The starting design is a 114-residue nanobody (VHH) directed against a protein adenylyltransferase, of which the sequence shown may be a single domain.

Target: MATEDISTRLAQLKPKLEQEYPISELGIFGSYARGEQQPDSDLDILVAFDKPVTLFDLVRLENELTEELGIEVDLVTKDSLKPRVESRVRDDLVML

Starting nanobody: QVQLVESGGGLVQAGGSLRLSCAASGSISGIYYRGWYRQAPGKQRELVAAIIDEDKTEYADSVKGRFTLSRDNAKNTVYLQMNSLKPEDTAVYYCNVYMDRRYWGQGTQVTVSS

Modelled complex:
């Protein structure tokens, strides 16, 4: 699936997701953001929240996105970026 | 580069106990979370228990009070103590570690007979 198609689909989903979750930011990074994805590539999504959420909330959101997009989604929270992921986000991030 | 090996599954009667282990080999650093998922036949894989940022532990409502997650960092091992087992707990249990990406074990079968 092309990067522009994914970005469009996520932008269309964002308002609905914001009704369910206290999402303040949503972006794509990694191979999909660079247009270098392969058939088995996971979709890397950065999310930020206005209020604390549980890991179960994150997993639920991740599963919902995987189902809606038909691609395995890896959700990363902005508030707890680790050094190796922070570097990738800094280089690749495409905000929605 | 990181391999996860689950063990400790098996057949047990309802009300019994099992302890699952997940040993990690390779470099473990920058962990967002690690823990256990399970998948019963015909169902989606669900999160059971996890340690977040190597600090806070969370449990699915269906296992609270019965399951306990613990770790031994010297052995790079996470444990799931499962008490008061029910037939509904029957599933393949998967170890999971999330660092730069998700790493999964091959799974260990837990079967709870009535």
């Amino acid at each position: 699936m092309a990067t522009e198609d994914i970005s469009t689909r996520l932008a269309q989903l964002k308002p609905k997701l914001e009704q369910e979750y206290p999402i303040s930011e949503l972006g794509i990074f990694g191979s999909y953001a660079r247009g270098e994805q392969q058939p088995d590539s996971d979709l890397d999504i950065l999310v930020a929240f206005d209020k604390p959420v549980t890991l179960f909330d994150l997993v639920r959101l991740e599963n919902e996105l995987t189902e809606e997009l038909g691609i395995e989604v890896d959700l990363v929270t902005k508030d707890s970026l680790k050094p190796r992921v922070e570097s990738r986000v800094r280089d690749d991030l495409v905000m929605l | 580069q990181v391999q996860l090996v689950e063990s400790g599954g098996g057949l047990v009667q309802a009300g019994g106990s099992l302890r699952l282990s997940c040993a990690a080999s390779g470099s473990i650093s920058g962990i967002y979370y690690r823990g256990w998922y399970r998948q019963a036949p015909g169902k989606q894989r669900e999160l059971v228990a996890a340690i977040i940022d190597e600090d806070k532990t969370e449990y699915a409502d269906s296992v609270k009070g019965r399951f306990t997650l613990s770790r031994d960092n010297a052995k790079n091992t996470v444990y799931l103590q499962m008490n008061s087992l029910k037939p509904e707990d029957t599933a393949v249990y998967y170890c999971n570690v999330y660092m730069d990406r998700r790493y999964w074990g091959q799974g260990t079968q837990v079967t709870v007979s009535s």

All structures and effects are computed rather than measured, and each outcome reflects how a predictive model rates the interface. Residues are numbered sequentially along each chain, not by an antibody scheme.

The nanobody covers a hydrophobic helical patch, target L55, F56 and V59, using Y33 of CDR1, I52 and E58 of CDR2, and framework L47 and A60. Binder Y32 lies among target V76, S80, L81, K82 and V85, while binder D53 forms a salt bridge with target K82. In CDR3, Y98 meets the target strand at L75 and V76, D100 touches target R84 and R88, and R102 pairs with target E62 and D74. Each mutant is made from, and compared with, the best design so far, called the template.

## Mutant 1: R102H

Histidine replaces the CDR3 arginine that forms salt bridges with target E62 and D74. The mutant ranks better and becomes the template. H102 packs against E62 and hydrogen-bonds to it, so a compact polar ring seems sufficient beside this carboxylate. Elsewhere, binder Y37 reaches target V59 and binder Y32 bonds to the target S80 backbone, although Y32 leaves target V76 and binder D100 loses its bond to target R88.

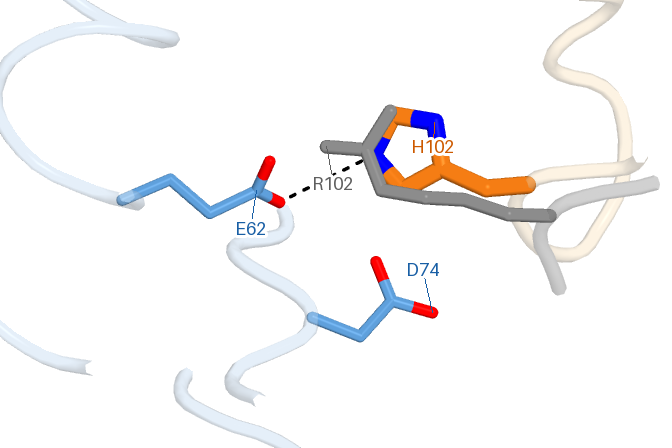
R102H beside target E62 and D74, with the old side chain gray, the new one orange and target residues blue. Each close-up shows one of several predicted models, with close polar atoms joined by dashes; only those that persist from model to model count as bonds in the text.

## Mutant 2: G30E+Y33V+I52L

Binder Y33 and I52 both rest against target L55, while G30 only grazes target K82. Changing all three is predicted to weaken binding greatly. The model cannot place the mutant reliably. Poorer coverage of L55 by the small valine is plausible, but the substitutions cannot be separated here.

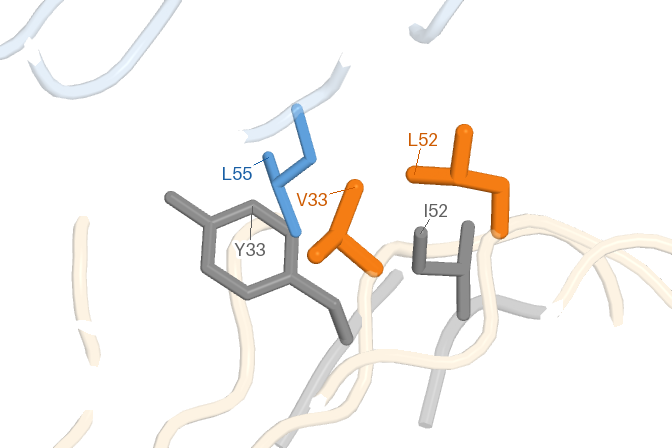
Y33V and I52L next to target L55.

## Mutant 3: E58D+Y98I+R101K

In the template, binder E58 lies against target F56 and binder Y98 against target D74, which binder R101 scarcely reaches. The mutant ranks far worse. Its pose is uncertain, leaving the cause open. Since charges are preserved, lost reach or altered shape may be responsible.

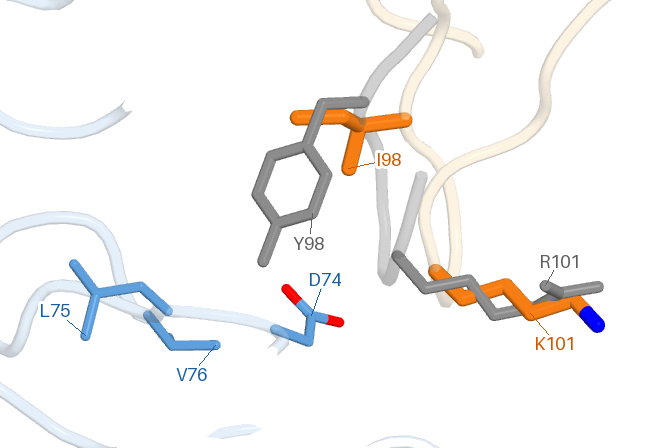
Y98I and R101K laid onto the template's pose, with target D74, L75 and V76.

## Mutant 4: Y33F

This substitution removes the hydroxyl from the CDR1 tyrosine that contacts target L55. By the model, the mutant is less likely to bind. F33 still meets L55, but neighbouring Y32 loses its hydrogen bond to the target S80 backbone. The hydroxyl may help position the loop, although it has no evident bonding partner on the target.

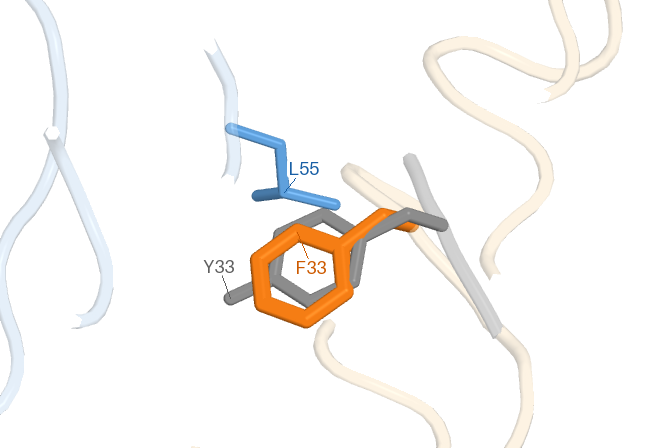
Y33F with target L55.

## Mutant 5: Y33L

The same tyrosine over target L55 now becomes leucine, which is hydrophobic but has no ring. Predicted binding is much weaker, and no dependable pose emerges. Given the milder loss with phenylalanine, the position appears to need a broad aromatic face more than hydrophobicity alone.

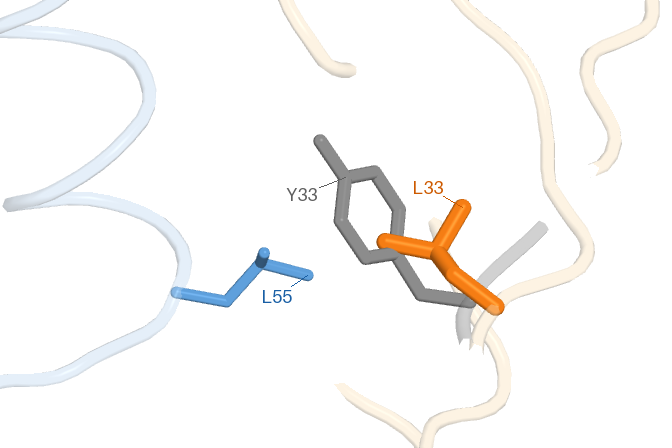
Y33L with target L55.

## Mutant 6: E58F

Phenylalanine takes the place of the CDR2 glutamate that leans on target F56. The mutant ranks far below the template and has no trustworthy pose. Although aromatic rings often pack well together, there may be too little room here, or the site may need a polar group.

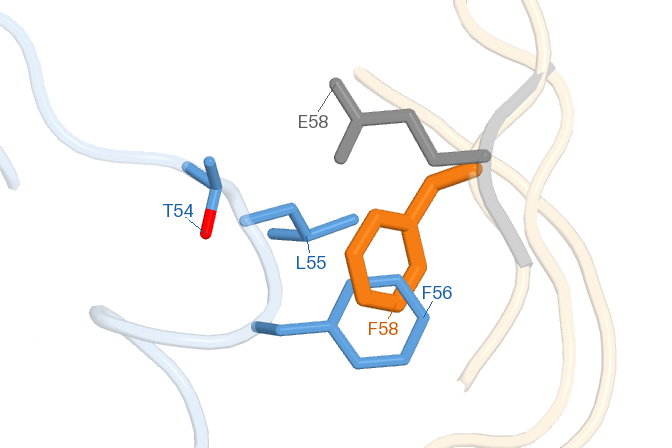
E58F laid onto the template's pose, with target T54, L55 and F56.

## Mutant 7: E58Y

Tyrosine, a ring with a polar tip, replaces the same glutamate beside target F56. This mutant is far less likely to bind, by the model, and its placement is unresolved. A hydroxyl does not rescue the ring, which suggests that glutamate's flexibility or charge matters.

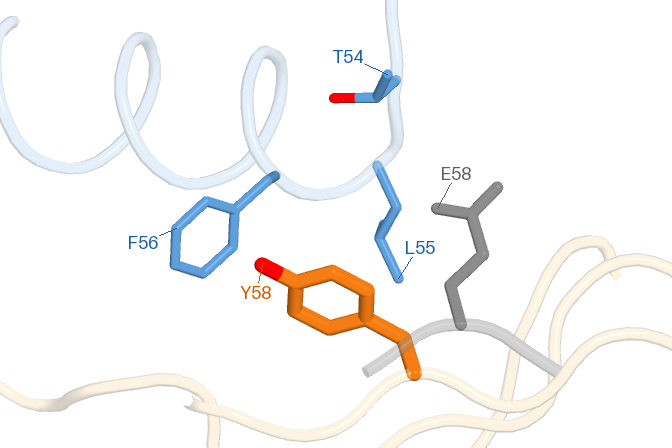
E58Y near target T54, L55 and F56.

## Mutant 8: D100Y

Binder D100 in CDR3 makes only marginal contact with target D74 in the template. Tyrosine here is predicted to weaken binding. Y100 reaches target V85, but binder Y32 loses its packing against target K82 and its hydrogen bonds to the S80 and K82 backbone. The new hydrophobic contact seems to come at the expense of CDR1.

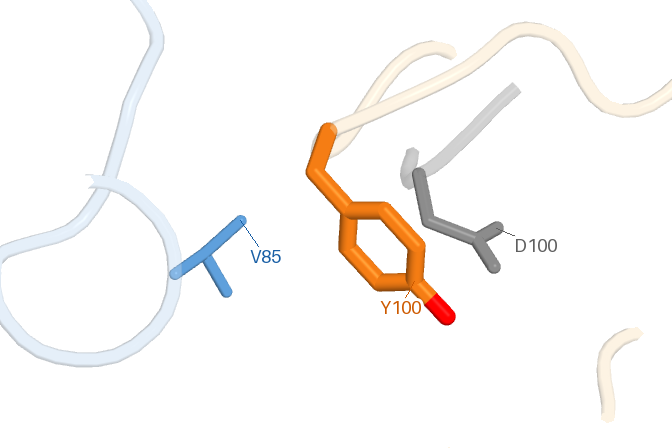
D100Y with target V85.

## Mutant 9: G30R+I31V+I52D

Binder G30 and I31 sit at the fringe of target K82, and binder I52 contacts target L55. The triple mutant ranks worse, and the model does not settle on a pose. Arginine could be repelled by K82, and aspartate could suit L55 poorly, but neither effect is isolated.

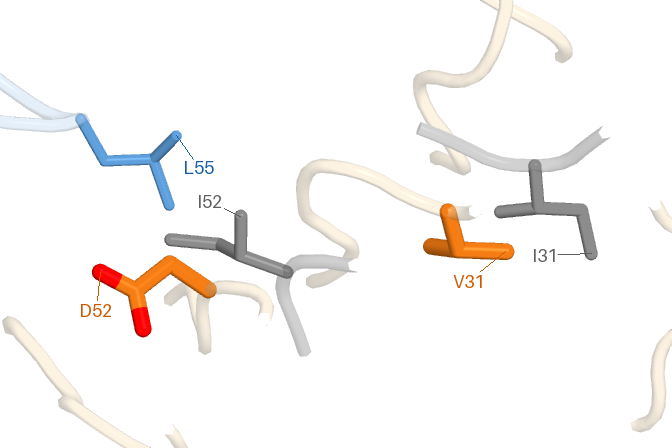
I52D and I31V, shown with target L55.

## Mutant 10: Y32K

Lysine replaces the CDR1 tyrosine that packs against target S80 and K82 and hydrogen-bonds to their backbone. The substitution is predicted to weaken binding. No reliable contacts can be assigned, but losing the ring and bringing a positive charge near K82 are both plausible costs.

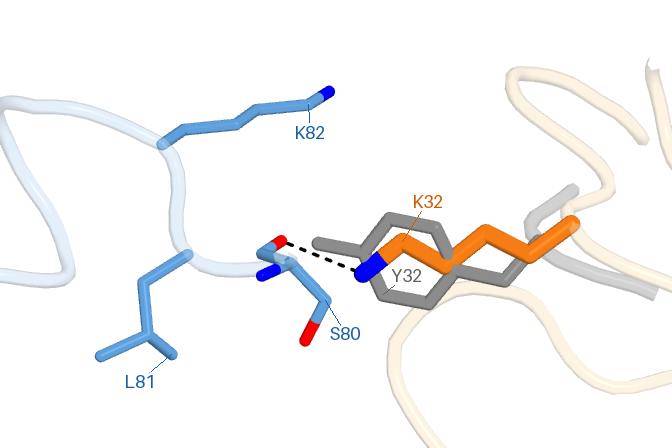
Y32K beside target S80, L81 and K82.

## Mutant 11: H102T

Binder H102, which lies against target E62 and hydrogen-bonds to it, becomes threonine. The mutant ranks far worse and cannot be positioned with confidence. Threonine can also donate a hydrogen bond, but it is probably too short to reach E62 as histidine and arginine do.

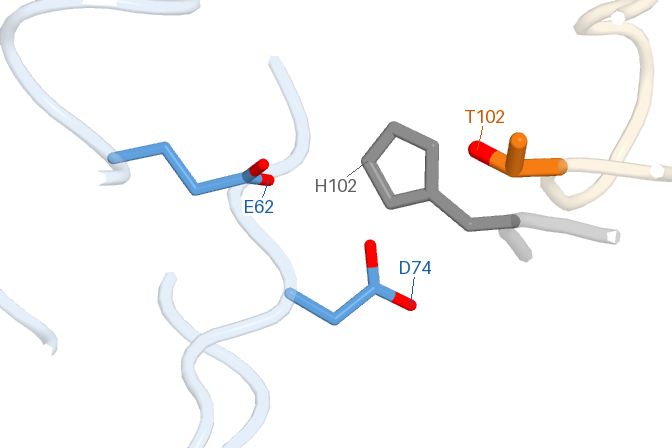
H102T with target E62 and D74.

## Mutant 12: I52M

Flexible methionine replaces the branched CDR2 isoleucine against target L55. The ranking is essentially unchanged, and the template keeps isoleucine. M52 maintains the L55 contact, joined by binder E58, while binder Y32 gains target V76 and loses its bond to the target S80 backbone. Position 52 appears to accept more than one shape.

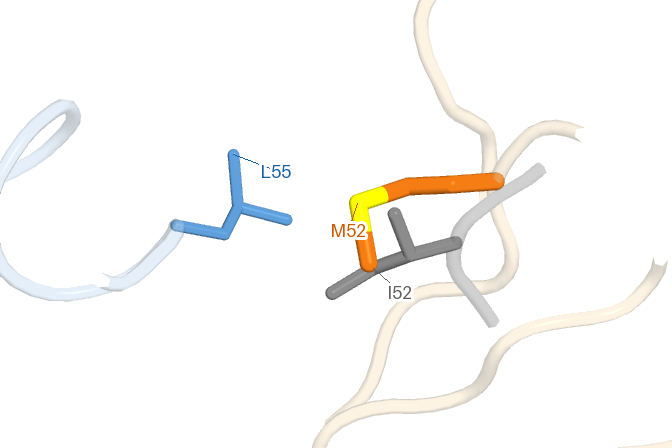
I52M next to target L55.

## Mutant 13: Y59G

Binder Y59 in CDR2 only brushes target F56, and glycine removes its side chain altogether. By the model, binding becomes less likely. G59 is just as peripheral, so the contacts do not explain the loss. Glycine may loosen the segment that carries binder E58 and A60.

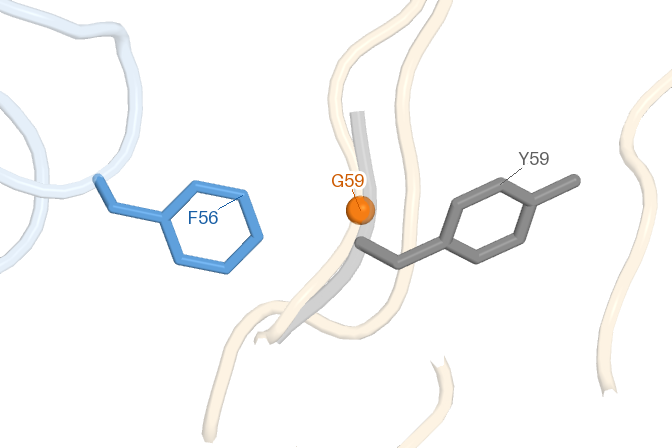
Y59G with target F56.

## Mutant 14: G30D

Aspartate replaces the CDR1 glycine at the edge of target K82. The substitution is predicted to strengthen binding and joins R102H in the template. D30 packs against K82 and hydrogen-bonds to the target R84 backbone, and its negative charge probably suits this basic stretch. Binder Y98 also gains packing with target L75, while binder Y32 trades its bond to the target S80 backbone for contact with V76.

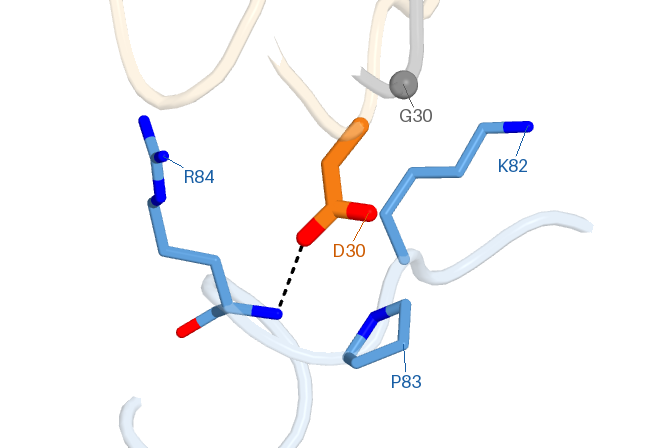
G30D beside target K82, P83 and R84.

## Mutant 15: I52E

The binder isoleucine against target L55 now becomes glutamate. Predicted binding stays about the same, and the substitution is not retained. E52 still contacts L55, presumably through its methylene groups, with the charge free to face solvent. Elsewhere, the binder I31 backbone gains a hydrogen bond to target K82, while binder E58 loses its bond to the L55 backbone and binder Y98 leaves target V76.

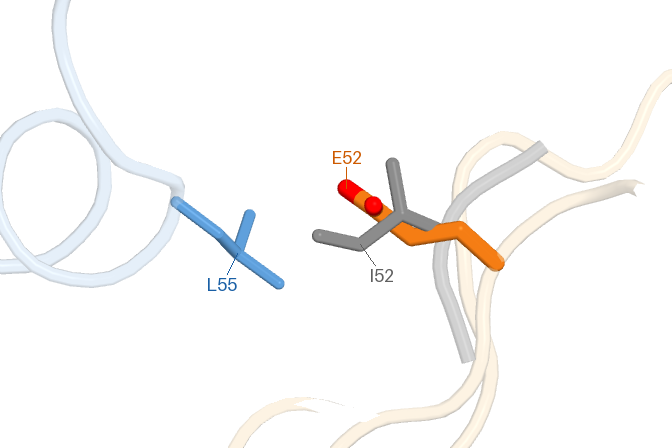
I52E next to target L55.

## Mutant 16: Y59I+Y98W+M99I

Binder Y98 lies along target D74, L75 and V76 and bonds to the L75 backbone. Binder Y59 has little contact with target F56, as does binder M99 with target R84 and V85. The mutant ranks about level with the template, which is kept. W98 covers D74, V76 and V85 without the backbone bond, I99 meets R84, and I59 stays peripheral. Binder Y32 exchanges its contacts with target K82 for a hydrogen bond to T77, so gains and losses may cancel.

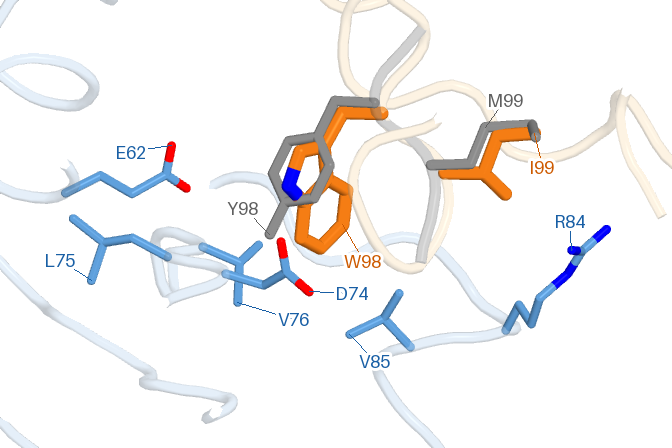
Y98W and M99I among target E62, D74, L75, V76, R84 and V85.

## Mutant 17: D30S

Serine replaces the binder aspartate that contacts target K82 and bonds to the R84 backbone. This is predicted to weaken binding sharply. S30 hardly reaches K82, and the salt bridge from binder D53 to K82 disappears, along with the bond from binder E58 to the target L55 backbone. New hydrogen bonds to target N63 and D74 evidently do not compensate. As both glycine and serine rank below aspartate, the carboxylate is probably what counts.

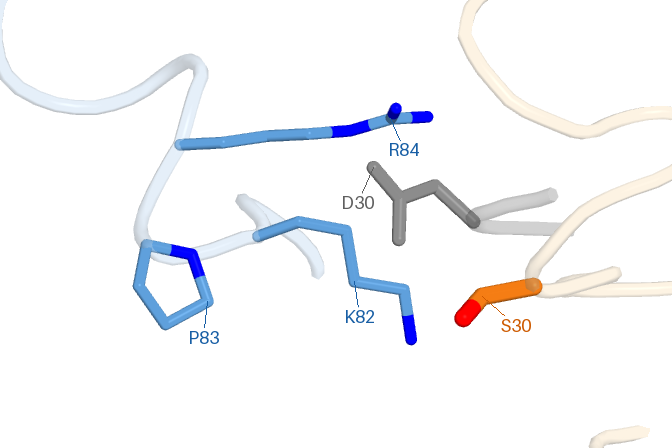
D30S beside target K82, P83 and R84.

## Mutant 18: Y32W+Y98F+M99L

Binder Y32 touches target V76, L81, K82 and V85 and bonds to the K82 backbone. Binder Y98 runs along target D74 to V76, bonding to the L75 backbone, and binder M99 skims target R84 and V85. The mutant ranks better, and all three substitutions are kept. W32 lies against target L58, V76, T77 and S80, F98 retains D74 and V76, and L99 stays at the margin of V85. The backbone bonds made by the tyrosines are gone. The larger ring's reach toward hydrophobic L58 may outweigh that loss, but none of these substitutions is tested alone.

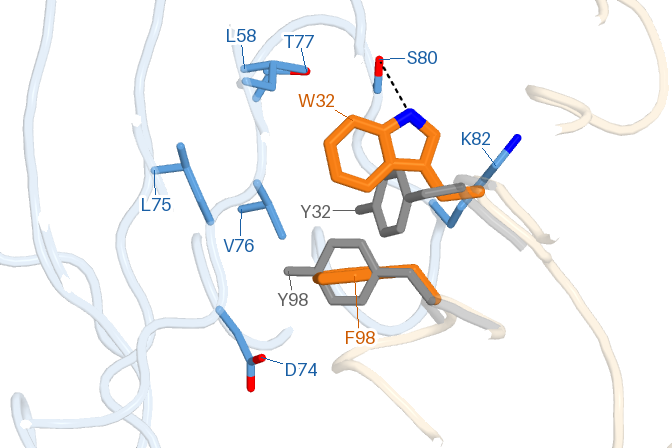
Y32W and Y98F with target L58, D74, L75, V76, T77, S80 and K82.

## The final design and what the target favors

The best design is mutant 18, which carries G30D+Y32W+Y98F+M99L+R102H relative to the start. It ranks far better than the starting nanobody, and its interface is predicted with confidence.

Final nanobody: QVQLVESGGGLVQAGGSLRLSCAASGSISDIWYRGWYRQAPGKQRELVAAIIDEDKTEYADSVKGRFTLSRDNAKNTVYLQMNSLKPEDTAVYYCNVFLDRHYWGQGTQVTVSS

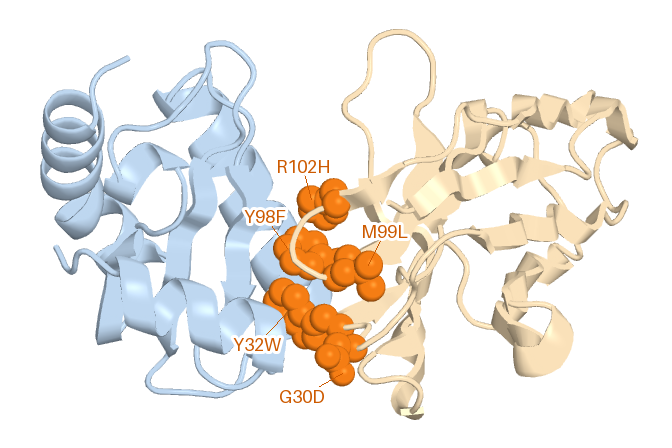
The whole final complex, with the target pale blue, the binder pale orange and side chains that differ from the start as orange spheres.

The predictions favor a hydrophobic, largely aromatic centre. The target patch of L55, F56 and V59 is covered by binder Y33 and I52, together with framework Y37, L47 and A60. Tyrosine is the best residue tried at 33, whereas 52 also accepts methionine or glutamate, which keep contact with L55. Around target V76, the model prefers binder W32 and F98, a pairing supported only in combination with L99.

At the edges, the predictions favor polar groups matched to the target's charges. Binder D30 and D53 face target K82, binder D100 pairs with target R88, and binder H102 hydrogen-bonds to target E62. Aspartate at 30 and histidine at 102 are the gains backed by single substitutions.

By the model, the binder changes to avoid are leucine or phenylalanine at 33, lysine at 32, serine at 30, threonine at 102 and glycine at 59. Aromatic residues in place of the acidic E58 or D100 are also disfavored, even with hydrophobic target residues close by.